# A nanobody against an endonuclease domain-containing protein

The target, an endonuclease domain-containing protein: MSYKTVLELARWMRTNPTPAEQIFWSKVRNKKFYGLKFYRQYIIEHSNILGSKSFFISDFYCHQGKTIIEIDGDIHHYQMEYDQLREERLIEMEYNILRFENDLVLNNWNAVESELKRKLLL

The starting binder, a nanobody (VHH) of 116 residues: EVQLVESGGGQVETGGSLRLSCQASGSGYILENSAWFRQRPGKEREFVATISQAGDRTTYGSSVKGRFTISRDNAKSTVYLQMNSLKPEDTAVYYCYALIRRILSWGQGTQVTVSS

Modelled complex:
Amino acid sequence: MSYKTVLELARWMRTNPTPAEQIFWSKVRNKKFYGLKFYRQYIIEHSNILGSKSFFISDFYCHQGKTIIEIDGDIHHYQMEYDQLREERLIEMEYNILRFENDLVLNNWNAVESELKRKLLL
Amino acid sequence: EVQLVESGGGQVETGGSLRLSCQASGSGYILENSAWFRQRPGKEREFVATISQAGDRTTYGSSVKGRFTISRDNAKSTVYLQMNSLKPEDTAVYYCYALIRRILSWGQGTQVTVSS
């Protein structure tokens, strides 16, 4: 589908974050995390078949290390196959993927920060 | 790759109502943030409404605000568009969009035709 449509949805999502997304963004926006720039609700075109485009929208992206950051709830049981296809495609496109659970972001930022430093600055 | 399936379209007279539904093909999928777009004859696809996964946040296009209501029933994994006070200008193919594990999915659309 057209990039214009997915862009409009991503823009809406940026103004309507989850609580965990809001906390994460508050800590990394404006290069607050060691001068690195993060993007939120980052659009990735993963296929284009005869002009019919398909997209992922990742929670956050940092250009350092081509790293996608995703904040997940505990719903993997119902969508495990879909998660695997997405992950395989992103790895094929050479993205690194870093995942945090909602509870960790909400309740223990120091742990999130430590893992971000380890993956993004080393 | 999962497809979304829209239903509930059809023909209705001016002033009438229709309710559109949207579900994923197959079972076990959770629709996350979702939206309706429409494509009127000869026009580009345009925004109609959005709803958050929890259902607590909605936004509407200016031409439909006050007449259309987006809603969801997460127990049924279904997103709805209630269309009231329909006008001939609402004649379009209506498309459902939803994220499923951050992958944007959409359907083939359902035709809504509003006669004078």
């Amino acid at each position: 589908m057209s990039y214009k449509t997915v862009l409009e949805l991503a823009r809406w999502m940026r103004t309507n974050p989850t609580p965990a997304e809001q906390i994460f963004w508050s800590k990394v926006r404006n290069k607050k995390f060691y001068g690195l720039k993060f993007y939120r609700q980052y659009i990735i075109e993963h296929s284009n078949i005869l002009g019919s485009k398909s997209f992922f929208i990742s929670d956050f992206y940092c250009h350092q290390g081509k790293t996608i950051i995703e904040i997940d709830g505990d719903i993997h049981h119902y969508q495990m196959e879909y998660d695997q296809l997405r992950e395989e495609r992103l790895i094929e496109m050479e993205y690194n993927i870093l995942r945090f659970e909602n509870d960790l972001v909400l309740n223990n930022w120091n742990a999130v920060e430590s893992e971000l430093k380890r993956k993004l600055l080393l | 790759e999962v497809q979304l399936v829209e239903s509930g379209g059809g023909q209705v007279e001016t002033g009438g109502s229709l309710r559109l539904s949207c579900q994923a093909s197959g079972s076990g999928y959770i629709l996350e943030n979702s939206a309706w777009f429409r494509q009127r004859p000869g026009k580009e696809r345009e925004f109609v409404a959005t709803i958050s996964q929890a259902g607590d946040r909605t936004t509407y296009g200016s031409s439909v605000k006050g007449r259309f209501t987006i809603s969801r029933d997460n127990a049924k994994s279904t997103v709805y568009l209630q269309m009231n006070s329909l006008k001939p200008e609402d004649t379009a193919v209506y498309y459902c969009y939803a994220l499923i594990r951050r992958i944007l999915s959409w359907g083939q659309g359902t035709q809504v035709t509003v006669s004078s």

Numbering runs sequentially along each chain and follows no antibody scheme. Every structure and outcome here is a computer prediction, and binding has not been measured.

The site spans helices and strands of the target. One helical face presents Thr5, Val6, Leu9, Trp12 and Met13. Strands contribute Phe55, Phe56 and Ile57, as well as Glu70 and Asp72, which form an acidic cluster with Asp59. Another helix carries Tyr82, Asp83, Arg86 and Leu90.

The binder's CDR3 loop makes backbone hydrogen bonds with target Phe55 and Ile57 and reaches the acidic cluster. CDR2 gathers around target Trp12, CDR1 touches Trp12 and Tyr82, and the framework rests against the target's N-terminal end. Each mutant is made from, and compared with, the current lead, meaning the best design so far.

## 1. G28A

Binder Gly28, in CDR1, only grazes target Tyr78 and Gln79. Adding a methyl group is computed to be neutral, and the starting design remains the current lead. Ala28 just brushes Tyr78, which suggests that the position is too peripheral for so small an addition to matter.

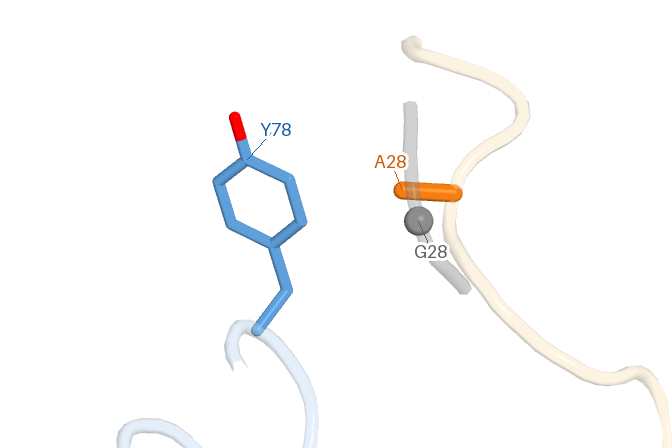
G28A beside target Tyr78, with the old side chain in gray, the new one in orange and the target in blue. Here and below, any dashes link polar atoms that lie close in one sampled model; only those that persist from model to model count as bonds in the text.

## 2. R101S+R102Y

Binder Arg101 forms salt bridges with target Asp72 and Asp83 and lies against Gln79 and Tyr82. Its neighbor Arg102 pairs with target Asp59, Glu70 and Asp72 and hydrogen-bonds to the backbones of Ile57 and Ile71. Replacing both is computed to be strongly unfavorable.

The mutant has no reliably predicted placement, so its contacts cannot be read. Loss of positive charge opposite an acidic surface is the likely cause, although this mutant cannot separate the two changes.

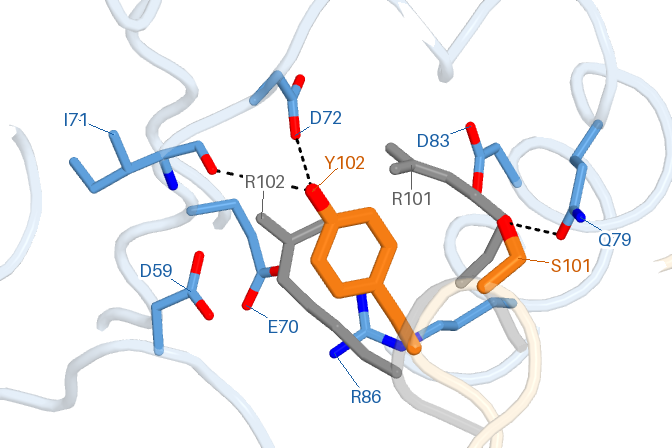
R101S+R102Y with target Asp59, Glu70, Asp72, Asp83 and Arg86.

## 3. R102L

Leucine replaces binder Arg102, which engages the acidic cluster but also lies near the like charge of target Arg86. The computed effect is unfavorable, and the binding geometry becomes uncertain. Any relief from repulsion seems to be outweighed by leaving the target's carboxylates facing a hydrocarbon side chain.

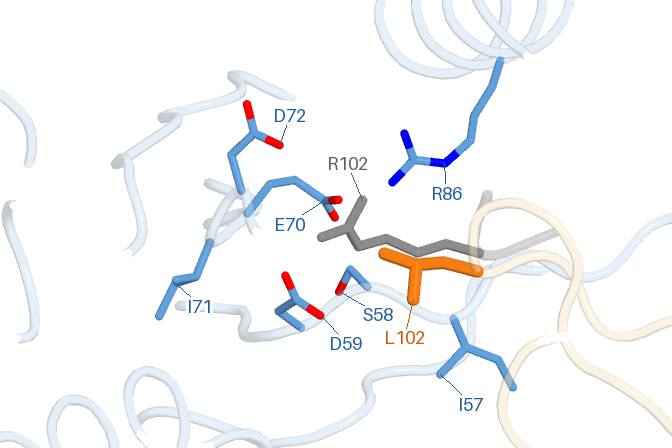
R102L among target Ile57, Asp59, Glu70, Asp72 and Arg86.

## 4. R102W

The same binder arginine, which rests against target Glu70 as well as pairing with it, becomes tryptophan. This change is computed to be unfavorable, with no dependable picture of the complex. An indole offers a broad surface and a hydrogen-bond donor, but these apparently cannot stand in for a charged guanidinium group.

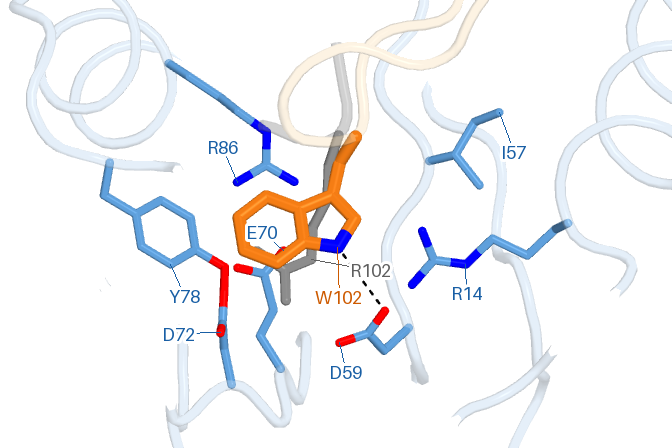
R102W with target Ile57, Asp59, Glu70, Asp72 and Tyr78.

## 5. A35T

Binder Ala35, at the end of CDR1, is in marginal contact with target Leu9. Threonine makes essentially no computed difference and is not kept. It touches Leu9 just as lightly, so its extra methyl and hydroxyl groups appear to be accommodated without adding useful packing.

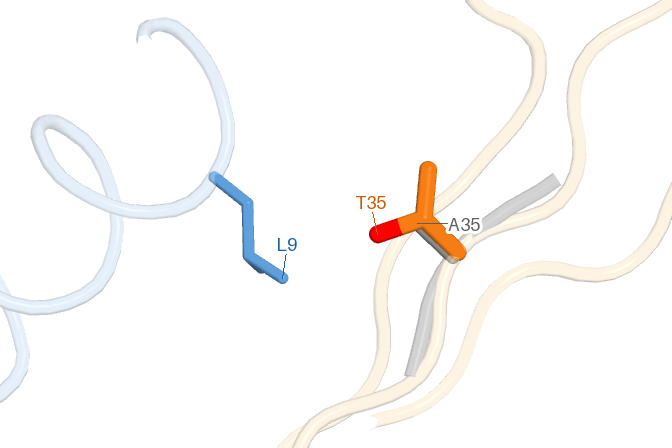
A35T next to target Leu9.

## 6. R102V

Valine takes the place of binder Arg102, whose side chain reaches the acidic cluster while its backbone pairs with target Ile57. The mutant is computed to be strongly unfavorable, and its position on the target is unresolved.

Leucine, tryptophan and valine differ in shape but all lack a charge, which points to the lost salt bridges as the common cause. Valine's short, branched side chain may account for its larger penalty.

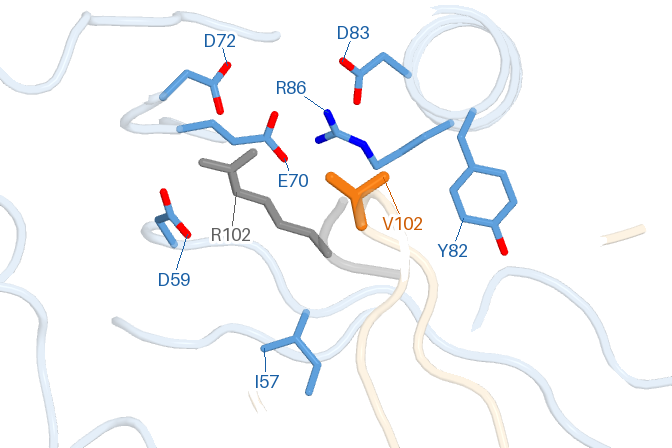
R102V laid onto the current lead's pose, with target Ile57, Asp59, Glu70 and Asp72.

## 7. I100N

In CDR3, binder Ile100 rests against target Tyr82. Exchanging it for asparagine is computed to be unfavorable, so the starting design still leads. The predicted arrangement is too uncertain to show new contacts, but a polar amide is plausibly a poorer partner for the tyrosine ring than an aliphatic side chain.

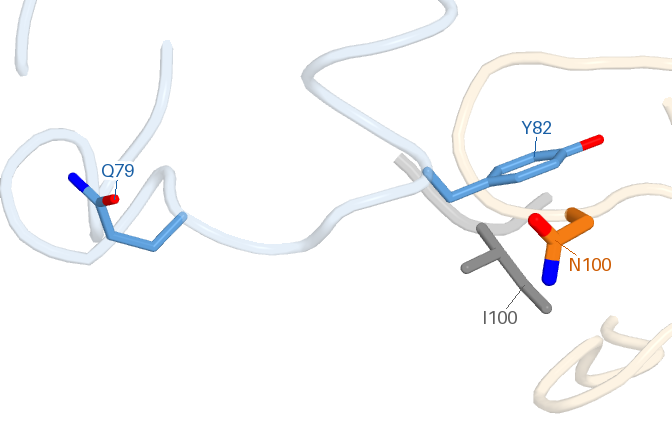
I100N near target Gln79 and Tyr82.

## 8. I103F

Binder Ile103, which contacts target Phe56 and Tyr82, becomes phenylalanine. The change is computed to be strongly favorable, and this mutant becomes the current lead.

Phe103 keeps the contact with Phe56 and trades Tyr82 for target His46, Arg86 and Leu90. The larger ring probably fills the space between strands and helix more completely. Its neighbors in the binder adjust: Arg102 now also lies against target Phe56 and is no longer close to Arg86, while Ile100 and Arg101 lose their packing with target Tyr82 and Gln79, respectively.

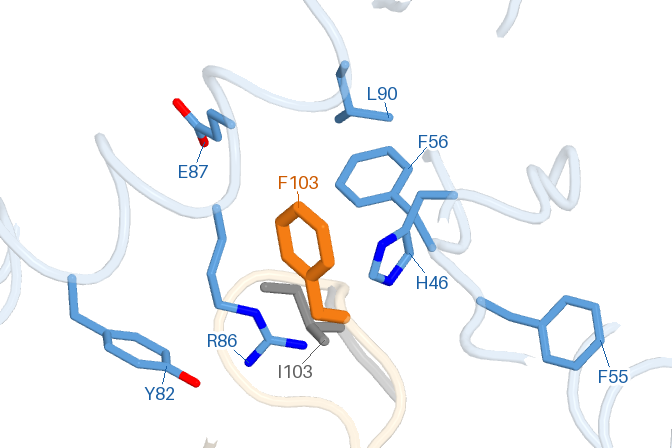
I103F among target His46, Phe56, Tyr82, Arg86 and Leu90.

## 9. R101K

Lysine replaces binder Arg101, which in the current lead forms salt bridges with target Asp72 and Asp83 and sits near target Arg99. The result is computed to be unfavorable.

Lys101 makes neither salt bridge and only skims target Phe56, His77, Gln79 and Asp83. Elsewhere, binder Tyr29 loses its packing with target Tyr82, while binder Thr50 gains a hydrogen bond to target Trp12. Positive charge alone seems insufficient at position 101, where the reach and flat hydrogen-bonding edge of arginine may also be needed.

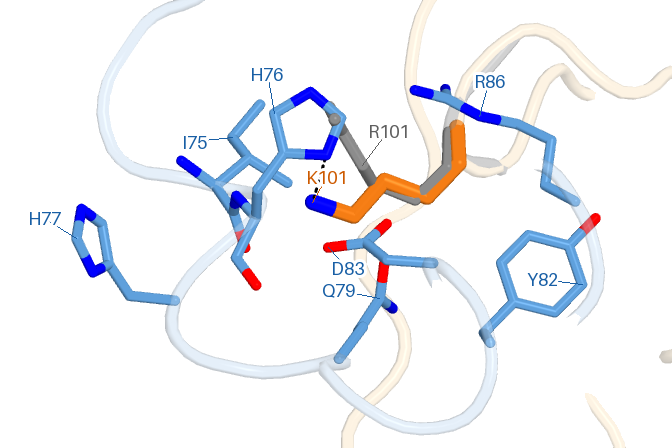
R101K with target His77, Gln79, Tyr82 and Asp83.

## 10. Y29W+L104F

Binder Tyr29 leans on target Tyr82. Binder Leu104 contacts target Met1 and Val6 and pairs through its backbone with Phe55. Enlarging both side chains is computed to be strongly unfavorable.

Trp29 still meets Tyr82. Phe104 retains the backbone bond but now lies against target Leu9, Ala10, Met13, Phe55 and Ile57, and the whole binder shifts. It gains some contacts elsewhere, but binder Asn33, Phe37 and Glu44 lose their respective interactions with target Trp12, Glu8 and Lys4. Extra bulk may push the binder out of register, although neither change is tested alone.

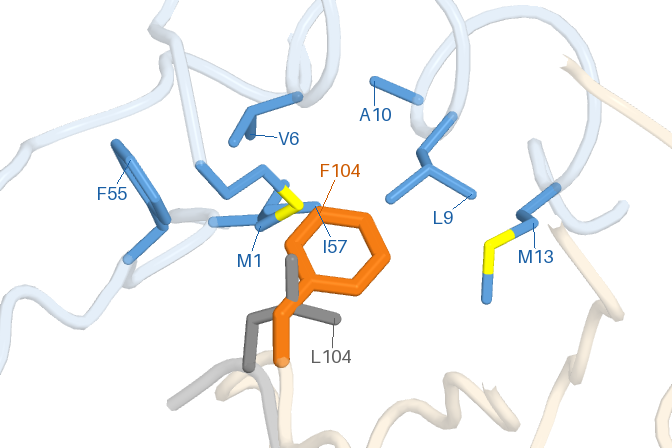
L104F with target Met1, Val6, Leu9, Met13, Phe55 and Ile57.

## 11. I30F+T59S

Binder Ile30, in CDR1, has no consistent contact with the target. Binder Thr59, in CDR2, touches target Trp12 and hydrogen-bonds to it. Together the changes are computed to be favorable, and both join I103F in the current lead.

Phe30 only brushes target His77, while Ser59 preserves both interactions with Trp12. Binder Thr50 also recovers the hydrogen bond to Trp12 seen in the starting design. A smaller residue at 59 may let CDR2 settle around the indole, but the gain cannot be assigned to either change.

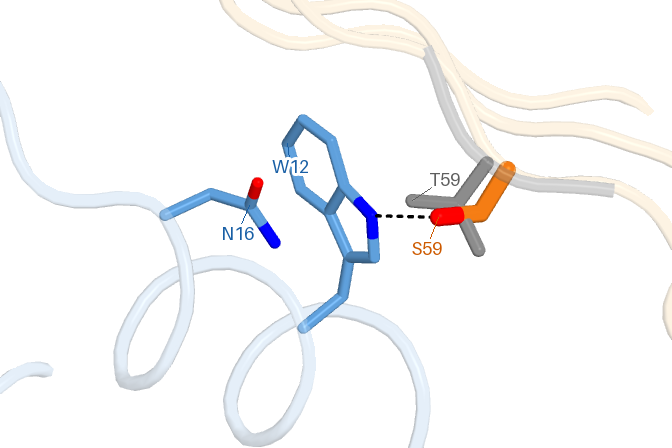
T59S beside target Trp12 and Asn16.

## 12. T50V

Binder Thr50 both packs against target Trp12 and hydrogen-bonds to it; valine has nearly the same shape, with a methyl in place of the hydroxyl. The computed effect is favorable, and T50V is carried forward.

Val50 keeps the packing without the hydrogen bond. A likely explanation is that the bond does little to repay the cost of removing water from the hydroxyl, so a nonpolar surface suits the indole better at this position.

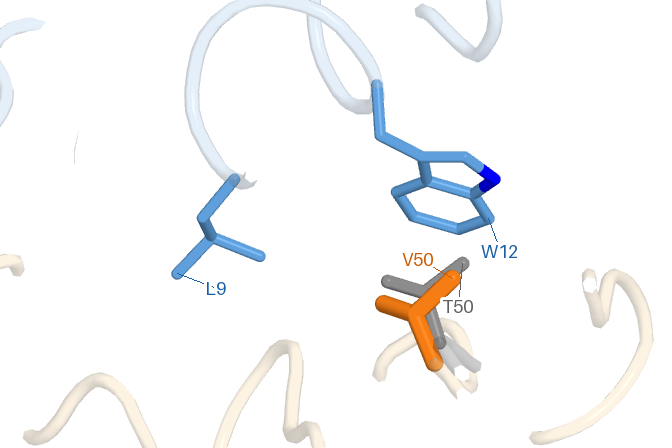
T50V with target Leu9 and Trp12.

## 13. G28Y

A large aromatic side chain is introduced at binder Gly28, which still lies at the fringe of target Tyr78 and Gln79. The mutant is computed to be on a par with the current lead, which is retained. Tyr28 makes only glancing contact with Tyr78, so the two rings apparently do not stack productively.

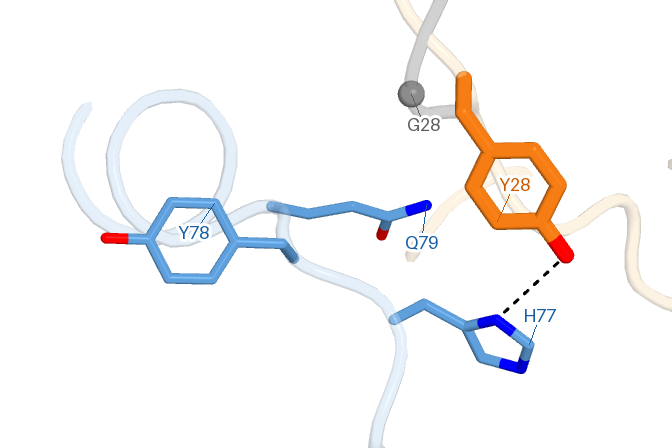
G28Y near target His77, Tyr78 and Gln79.

## 14. I100Q

In the current lead, binder Ile100 again rests on target Tyr82. Glutamine at this position is computed to be unfavorable.

Gln100 scarcely reaches target Tyr82 and Arg86, and the adjacent binder Arg101 loses its packing and backbone hydrogen bond with Arg86. Taken with I100N, this suggests that a nonpolar residue here both covers the tyrosine and helps position the loop.

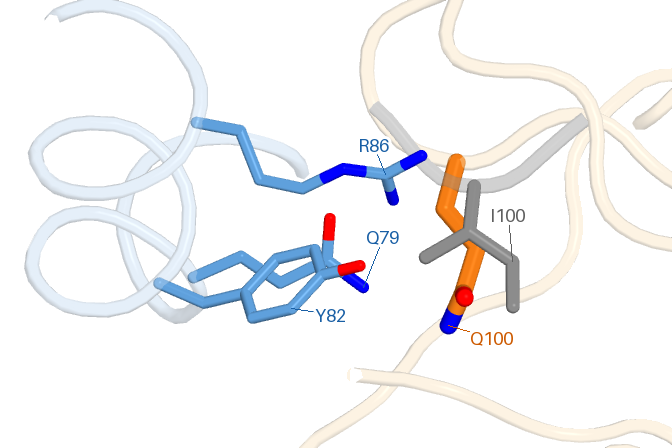
I100Q with target Gln79, Tyr82 and Arg86.

## 15. G28R

Arginine brings length and positive charge to binder position 28, where glycine lightly touches target Tyr78 and Gln79. The change is computed to be neutral and is not adopted. Like alanine and tyrosine, Arg28 merely grazes Tyr78, consistent with a side chain that remains mostly in solvent.

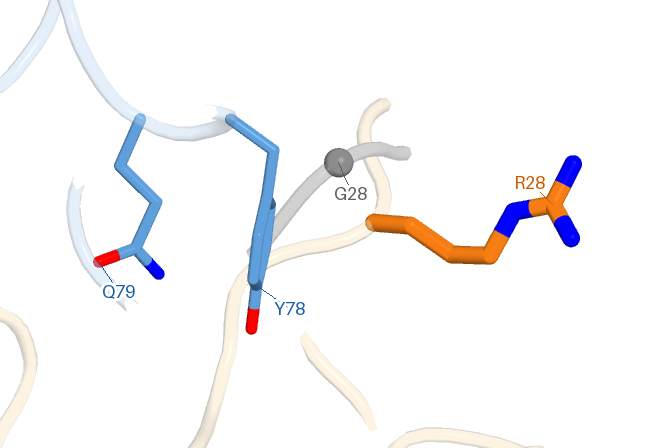
G28R beside target Tyr78 and Gln79.

## 16. F30V+R101E

Binder Phe30 has no persistent target contact in the current lead. Binder Arg101 lies along target Tyr82, Asp83 and Arg86, with a salt bridge to Asp83 and a backbone hydrogen bond to Arg86. This pair of changes is computed to be strongly unfavorable.

Val30 also has no lasting contact. Glu101 keeps the packing and the backbone bond but puts a negative charge beside Asp83, and binder Arg102 loses its salt bridge and packing with target Glu70. Charge reversal is the more plausible cause, though a contribution from F30V cannot be excluded.

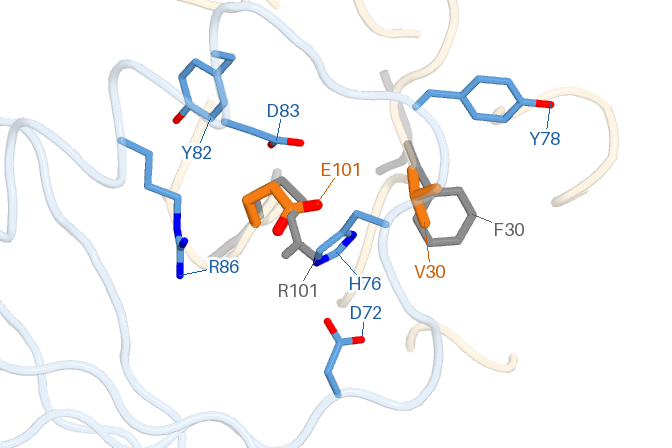
F30V+R101E with target Asp72, Tyr78, Tyr82, Asp83 and Arg86.

## The resulting design

The best design overall is mutant 12, which carries I30F+T50V+T59S+I103F. It is computed to be far more favorable than the starting design, and its interface is predicted with confidence.

Its sequence: EVQLVESGGGQVETGGSLRLSCQASGSGYFLENSAWFRQRPGKEREFVAVISQAGDRTSYGSSVKGRFTISRDNAKSTVYLQMNSLKPEDTAVYYCYALIRRFLSWGQGTQVTVSS

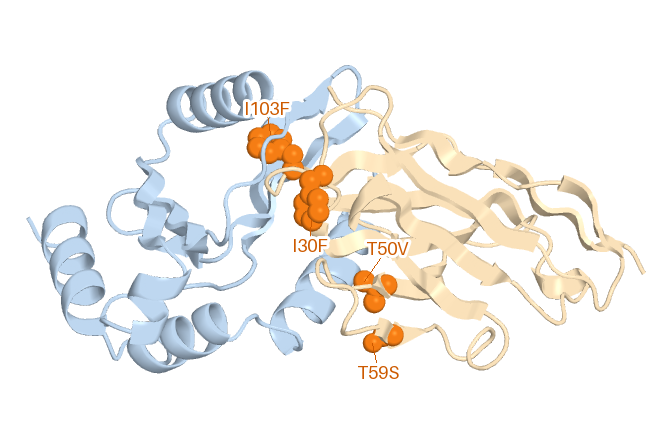
The final complex, with the target in pale blue, the binder in pale orange and the side chains of I30F+T50V+T59S+I103F as orange spheres.

## What this target wants from a binder

The predictions favor a CDR3 that pairs with the backbone of target Phe55 and Ile57 and presents arginines to the nearby acids. Binder Arg102 serves target Asp59, Glu70 and Asp72, while binder Arg101 serves target Asp83. Nonpolar residues are preferred on either side: isoleucine at 100, against target Tyr82, and phenylalanine at 103, against target His46, Phe56, Arg86 and Leu90. That phenylalanine gives the largest computed gain.

Around target Trp12, the predictions favor valine over threonine at binder position 50. Serine at 59 maintains a hydrogen bond to the indole, although its benefit is seen only together with binder Phe30. The changes tried at binder positions 28 and 35 make little difference.

The predictions weigh against uncharged replacements for binder Arg102, even the conservative lysine at 101, and polar amides at 100. Serine or glutamate at 101, and larger rings at 29 and 104, are also best avoided, though that evidence comes only from paired changes.